The target is a heavy-metal-associated domain-containing protein from Flavobacteriaceae.

Target sequence: MKAIAKIGNLISNNDKLMILRNLGRIMDIRVIDLEVDTGKLIFLYYSPIALEQVKQELWRIGYPIRHFKFLSTLCPNLQDDSSTETAFA

Starting minibinder sequence: HNLLSKKGSLEPEFSVPFDEKNNVVDITVKELLEAVKEHGEDYGFYATLKYFATQYLEKNWDKISEKKKKELLEILKLIEQ

Computed backbone of the complex, before any changes:
Amino acid sequence: MKAIAKIGNLISNNDKLMILRNLGRIMDIRVIDLEVDTGKLIFLYYSPIALEQVKQELWRIGYPIRHFKFLSTLCPNLQDDSSTETAFA
Amino acid sequence: HNLLSKKGSLEPEFSVPFDEKNNVVDITVKELLEAVKEHGEDYGFYATLKYFATQYLEKNWDKISEKKKKELLEILKLIEQ
């Protein structure tokens, strides 16, 4: 299952490294991406308990989650970088 | 990113907001119901919905209107089937 977390206080690559190191201790998740520009953590989780663990750990180290979002499709079809380039021209 | 909000079916992303004490602030009845309808076969997603809706109800019980409590509890019953 995929979740998107909006993370507070994420403004630099140092923040990203701190977050990734601490999330590496949580066994029931898999980090897909952490975007500094948008403050978004994209990850897989295997139970709601894992979501709570992520939330508590990030809160503990000073990067509180502002919200989780769960989309019905989690559109990876945005295709990250090329949303309109090939389809349009 | 806001182009998706113009399409009628994209309002129903399920969001769980938290306050500065790390507590669930709100669960929107409409968003929860739409999420249940769109994910009707995903047991893992239902567990997620149930977890956070239950947390919201437990931590905010005295602050939530009786109408909203009933609506949320009815949706949770749908998940348990």

All structures and binding changes here come from a prediction model's assessment of each variant, not from measurement.

The first mutant is p.Pro12Tyr + p.Pro17Tyr + p.Tyr43Glu. In the binder's first strand, Pro12 has no steady target contact and Pro17 only grazes target Arg66 and His67; Tyr43, in its second helix, has no steady partner. When these substitutions enter the starting design, predicted binding improves. Tyr12 makes a backbone hydrogen bond with target Ser72 and packs against Leu74, Tyr17 rests on target His67, and Glu43 stays uninvolved. Binder Asp42 and Phe45 gain contacts around target Ser72, while binder Ala47 and Tyr51 lose some packing. Proline lacks the backbone NH used in strand pairing, so removing it plausibly helps, though no substitution can be credited alone. This mutant becomes the reference, the best design so far, on which further mutants are built.

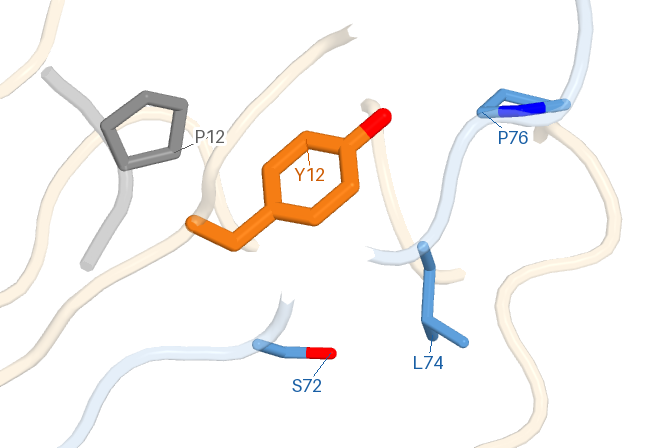
The p.Pro12Tyr site near target Ser72, Leu74 and Pro76, with the old binder laid onto the new pose, the old side chain gray, the new one orange and target residues blue. In every panel, a dashed line is a polar contact in that particular model; the discussion ignores those that don't recur across predictions.

In p.Lys7Arg + p.Tyr17Arg + p.Phe45Ala, the original loop lysine has no steady partner, Tyr17 lies on target His67, and Phe45, in the second helix, covers target Phe70, Leu71 and Ser72. The binder bearing these substitutions is predicted to underperform the reference. Arg7 stays free, Arg17 only brushes target Arg66 and His67, and Ala45 just reaches target Met1. Binder Phe52 also loses target Phe70. Lost aromatic packing is the likely cost, although the shares of positions 17 and 45 cannot be separated.

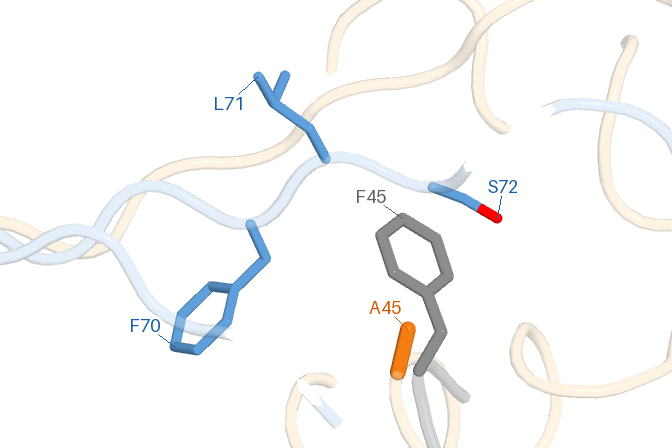
The p.Phe45Ala site with target Phe70, Leu71 and Ser72.

The substitution p.Leu10Ala shortens a strand residue that leans on target Pro76. Computed affinity stands about level with that of the reference, which is kept. Ala10 has no lasting target contact, suggesting that this bit of packing contributes little.

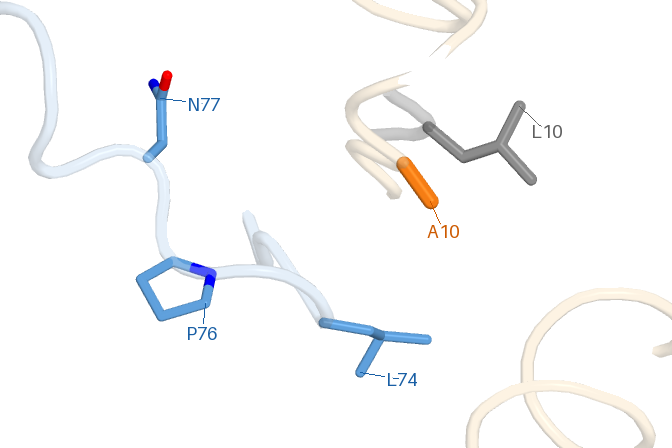
The p.Leu10Ala site with target Leu74, Pro76 and Asn77.

Next, p.Phe14Ile replaces a strand residue that meets target Phe70 through both a backbone hydrogen bond and packing. When it is introduced into the reference, modelled binding weakens. Ile14 keeps both interactions, so the contacts alone do not explain the drop. A branched aliphatic side chain may fit against the target's ring less well than another aromatic ring does.

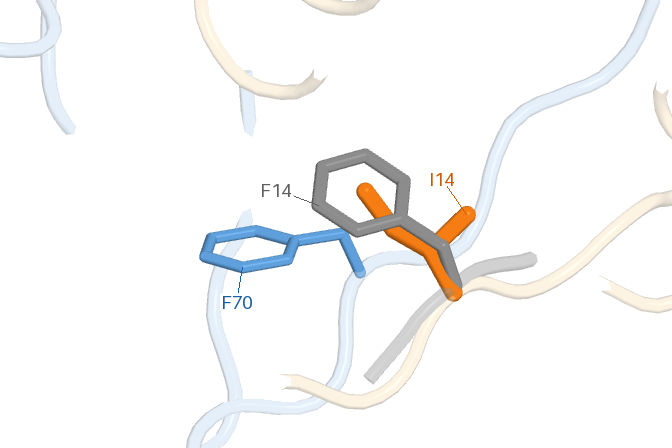
The p.Phe14Ile site beside target Phe70.

The mutant p.Glu13His + p.Phe18Asp + p.Lys21His alters the strand and the following loop. Binder Glu13 lies against target Leu71, and binder Lys21 grazes target Trp59. Binder Phe18 nestles among target Lys55, Ile65, His67 and Phe68 while pairing its backbone with Arg66. This binder falls far short of the reference in the prediction. It cannot be placed on the target with confidence, so no new contacts can be read. A charge in the largely nonpolar site of Phe18 is a reasonable suspect, but the other substitutions may contribute.

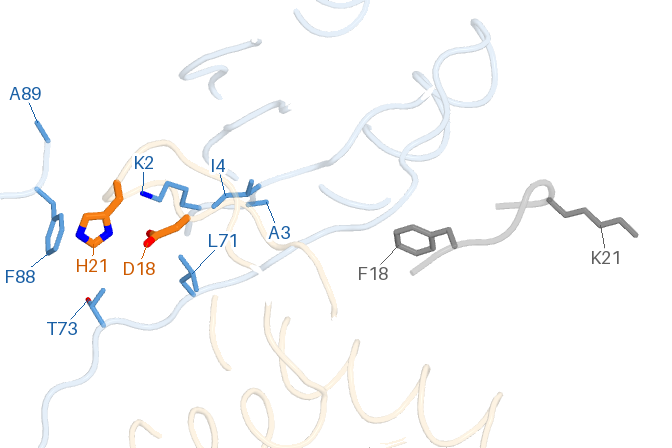
The p.Phe18Asp and p.Lys21His substitutions, with the mutant laid onto the earlier pose and target residues including Lys2, Ile4, Leu71 and Thr73 drawn.

With p.Phe45Tyr, a hydroxyl is added to the binder ring that covers target Phe70, Leu71 and Ser72. Predicted affinity is on a par with that of the reference, and Phe45 stays. Tyr45 touches the same residues, so the ring appears to do the work and the hydroxyl is merely tolerated.

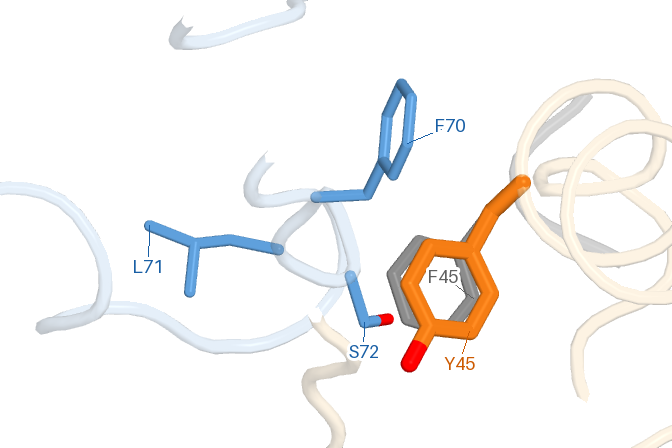
The p.Phe45Tyr site with target Phe70, Leu71 and Ser72.

The substitution p.Lys50Arg changes a second-helix residue with no steady target contact. When it enters the reference, predicted binding improves. Arg50 has no steady target contact either, so the interface offers no direct explanation; an effect on the binder's own helix is one possibility. This mutant becomes the reference.

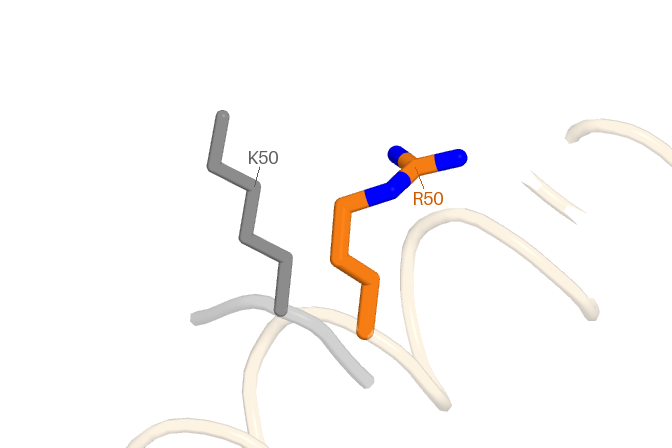
The p.Lys50Arg site, with no target residue near enough to draw.

Further along that helix, p.Phe52Asp replaces a ring seated against target Leu51, Phe68 and Phe70. The binder bearing it is predicted to underperform the reference by a wide margin. No reliable bound arrangement emerges. Aspartate probably fails twice over: it removes a broad nonpolar surface and brings a charge that is costly to bury among hydrophobic residues.

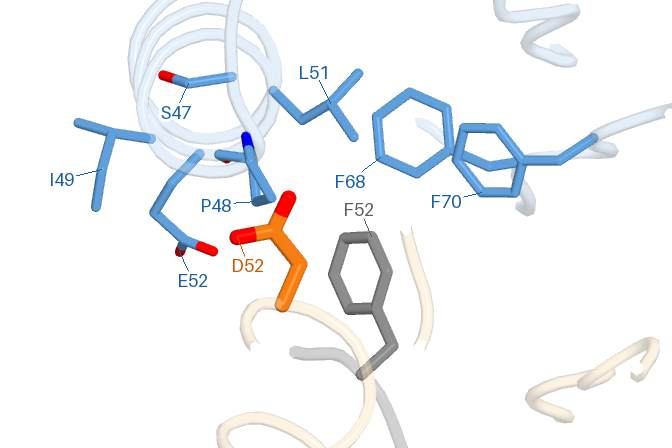
The p.Phe52Asp site, with the mutant laid onto the earlier pose, near target residues including Leu51, Glu52, Phe68 and Phe70.

In p.Tyr12Trp, the starting residue pairs its backbone with target Ser72 and packs against Leu74. Modelled affinity after the substitution stands below that of the reference. Trp12 retains those interactions and also reaches target Cys75, so lost contacts are not the explanation. The larger ring may sit less comfortably here, and touching more residues need not mean fitting better.

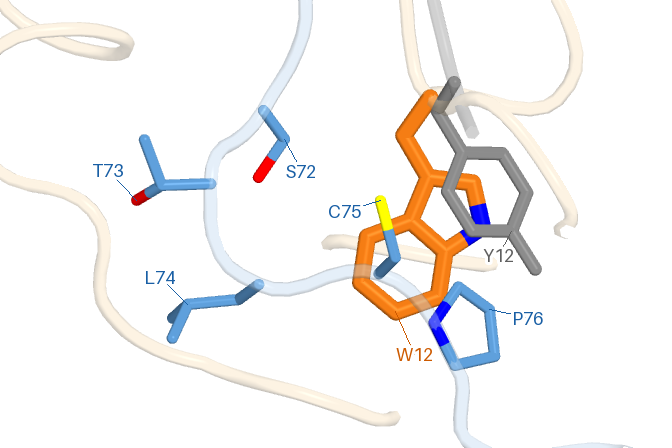
The p.Tyr12Trp site with target residues Ser72 through Pro76.

The substitution p.Ala35Val enlarges a residue in the binder's first helix that only skims target Leu74. When it is introduced, predicted binding weakens sharply. Val35 skims target Ser72 instead, too small a difference to explain the result. Valine is bulkier and less suited to helices than alanine, so it may disturb the binder's own packing.

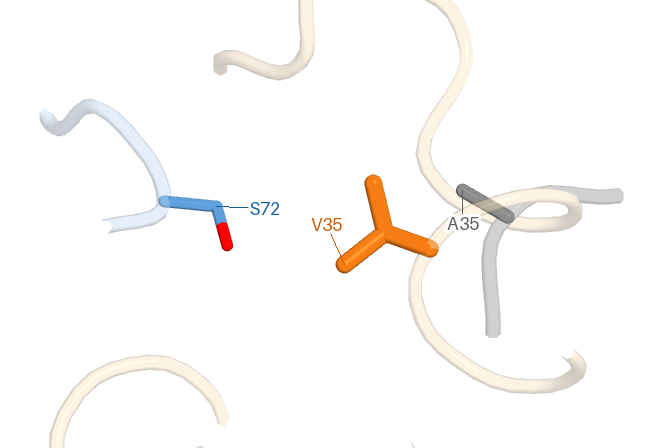
The p.Ala35Val site near target Ser72, with the old binder laid onto the new pose.

Next comes p.Tyr12Ala + p.Asn22Asp + p.Glu38Lys. Binder Tyr12 engages target Ser72 and Leu74, while loop residue Asn22 has a backbone hydrogen bond to target Lys55 and packs against it and Trp59. Binder Glu38, in the first helix, has no steady partner. This binder is predicted to perform like the reference and is not carried forward. Ala12 keeps the backbone bond and the Leu74 contact, and Lys38 remains free. Asp22 forms a salt bridge with target Lys55 but leaves Trp59 and sits near the like-charged Glu52. Gains and losses may cancel, and position 12 may depend more on its backbone than on a ring.

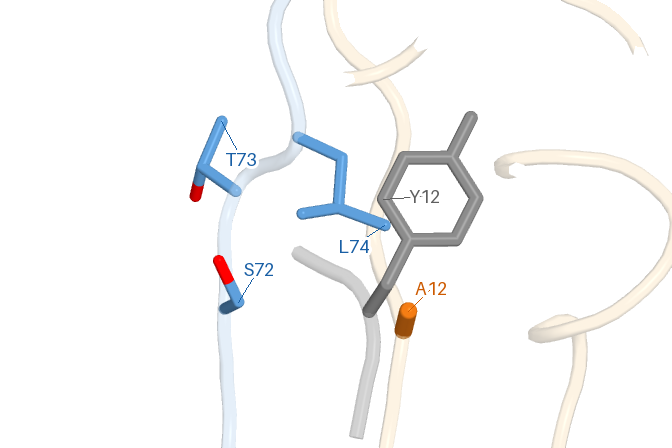
The p.Tyr12Ala site with target Ser72, Thr73 and Leu74.

The mutant p.Ala35Leu + p.Tyr46Leu + p.Thr48Met alters the binder's first and second helices. Ala35 skims target Leu74, and binder Tyr46 packs against that same leucine. Binder Thr48 hydrogen-bonds to target Tyr45 and rests on it and Phe70. Computed affinity stands far below that of the reference. Neither new leucine holds a target contact, and Met48 loses the hydrogen bond while spreading onto target Pro48 and Leu51. Crowding at positions 35 and 48, or losing the Tyr46 ring, could each contribute.

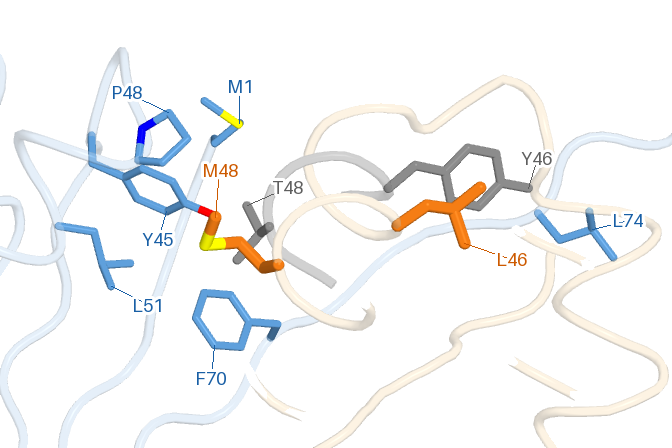
The p.Thr48Met and p.Tyr46Leu sites with target Met1, Tyr45, Pro48, Leu51, Phe70 and Leu74.

On its own, p.Phe18Ser replaces the binder ring lodged among target Lys55, Ile65, His67 and Phe68. When it enters the reference, modelled binding is greatly weakened. Ser18 keeps the backbone bond to target Arg66 and adds a hydrogen bond to Lys55, but the ring's packing is gone, and binder Phe52 loses target Phe68. New hydrogen bonds from binder Ser15 and Asn22 apparently cannot make up for an emptied hydrophobic site.

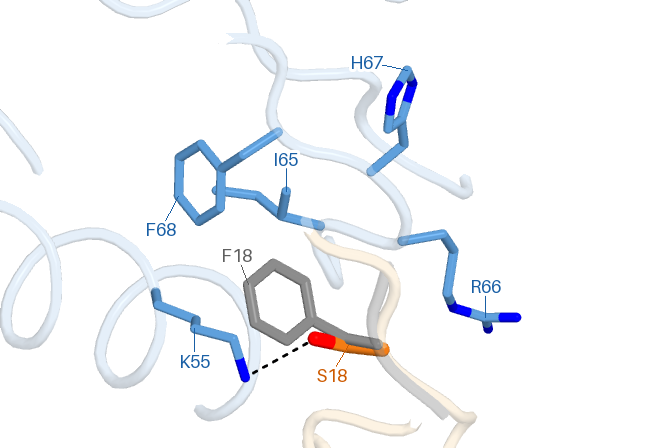
The p.Phe18Ser site with target Lys55, Ile65, Arg66, His67 and Phe68.

The substitution p.Thr48Trp exchanges the small helix residue that hydrogen-bonds to target Tyr45 and touches Phe70. The binder bearing it is expected to underperform the reference badly. Trp48 still has a hydrogen bond to Tyr45 and adds packing against target Pro48 and Leu51. However, the binder shifts on the target, and its Tyr51 loses hold of target Pro48 and Glu52. The likely lesson is that this site has little room for bulk.

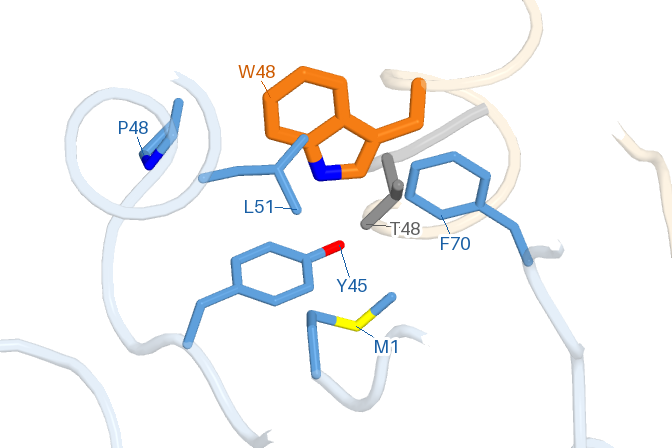
The p.Thr48Trp site with target Met1, Tyr45, Pro48, Leu51 and Phe70.

In p.Lys6Arg + p.Phe18Pro + p.Phe45Tyr, the loop lysine has no steady partner, Phe18 occupies its site beside target Ile65 and Phe68, and Phe45 covers target Phe70 through Ser72. Predicted affinity lies far beneath that of the reference. The binder's placement is too uncertain to assign contacts. Since p.Phe45Tyr alone is about neutral, suspicion falls mainly on Pro18, which lacks both the aromatic ring and a backbone NH for strand pairing.

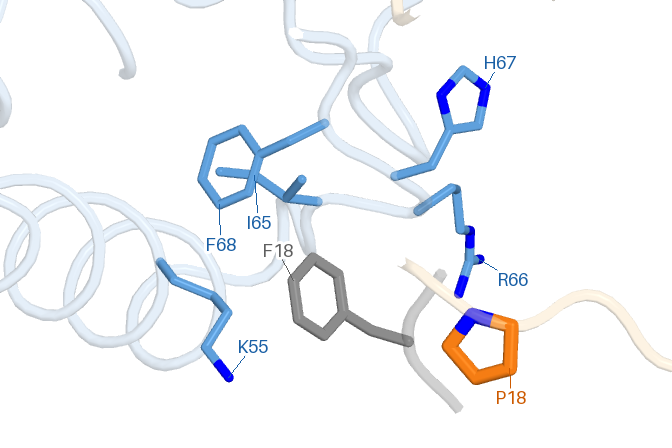
The p.Phe18Pro site, with the mutant laid onto the earlier pose, near target Lys55 and Ile65 through Phe68.

The substitution p.Leu49Phe changes a second-helix residue with no lasting target contact. When it is introduced into the reference, computed binding improves. Phe49 has no such contact either, but binder Tyr12 gains packing and a further hydrogen bond with target Ser72, and binder Glu38 now meets target Leu74. The effect seems indirect, perhaps through internal packing that adjusts how the binder presents its surface. This mutant becomes the reference.

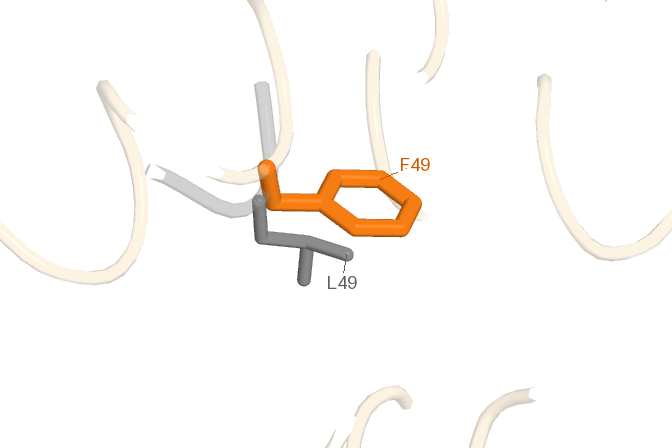
The p.Leu49Phe site, with no target residue close enough to show.

In the first helix, p.Leu32Ala trims another residue without a steady target partner. The binder bearing it is predicted to perform far worse than the reference. Ala32 likewise has no partner, but binder Leu10 loses its backbone bond to target Leu74, and binder Tyr12 and Glu38 lose their packing on target Thr73 and Leu74, respectively. Leu32 probably supports the fold that holds these residues in place.

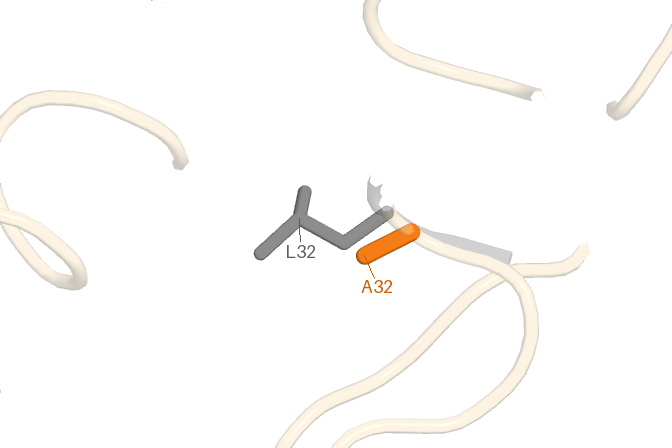
The p.Leu32Ala site, with no target residue within drawing range.

The best design overall carries p.Pro12Tyr + p.Pro17Tyr + p.Tyr43Glu + p.Leu49Phe + p.Lys50Arg. It is predicted to bind far better than the starting design, with a confidently modelled interface.

Final sequence: HNLLSKKGSLEYEFSVYFDEKNNVVDITVKELLEAVKEHGEDEGFYATFRYFATQYLEKNWDKISEKKKKELLEILKLIEQ

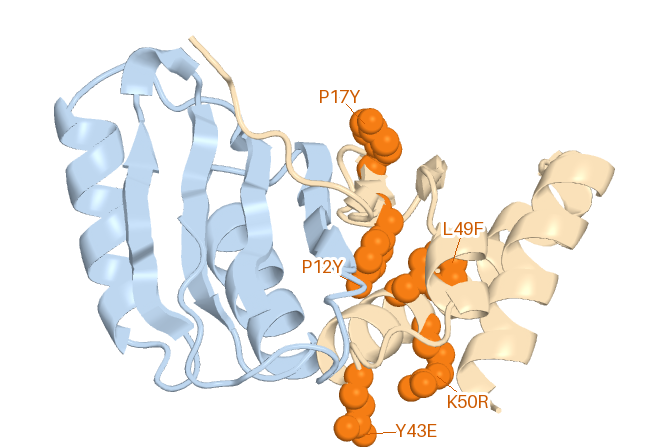
The whole final complex, with the target pale blue, the binder pale orange and side chains that differ from the start shown as orange spheres.

The predictions favor a binder whose strand pairs along the target's backbone, with binder positions 10, 12, 14, 16 and 18 meeting target Leu74, Ser72, Phe70, Phe68 and Arg66, respectively. They favor aromatic side chains around that pairing: binder Phe18 beside target Ile65 and Phe68, and binder Phe14, Phe52 and either phenylalanine or tyrosine at 45 around target Phe70. Tyrosines suit binder positions 12 and 17, although the ring at 12 may be dispensable, and a compact threonine suits 48, opposite target Tyr45. Behind the interface, the preferred binder residues are Leu32, Ala35, Phe49 and Arg50.

The predictions argue against proline in the pairing strand, small polar or acidic residues in place of Phe18 or Phe52, isoleucine at 14, tryptophan at 12, extra bulk at 35 or 48, and trimming Leu32.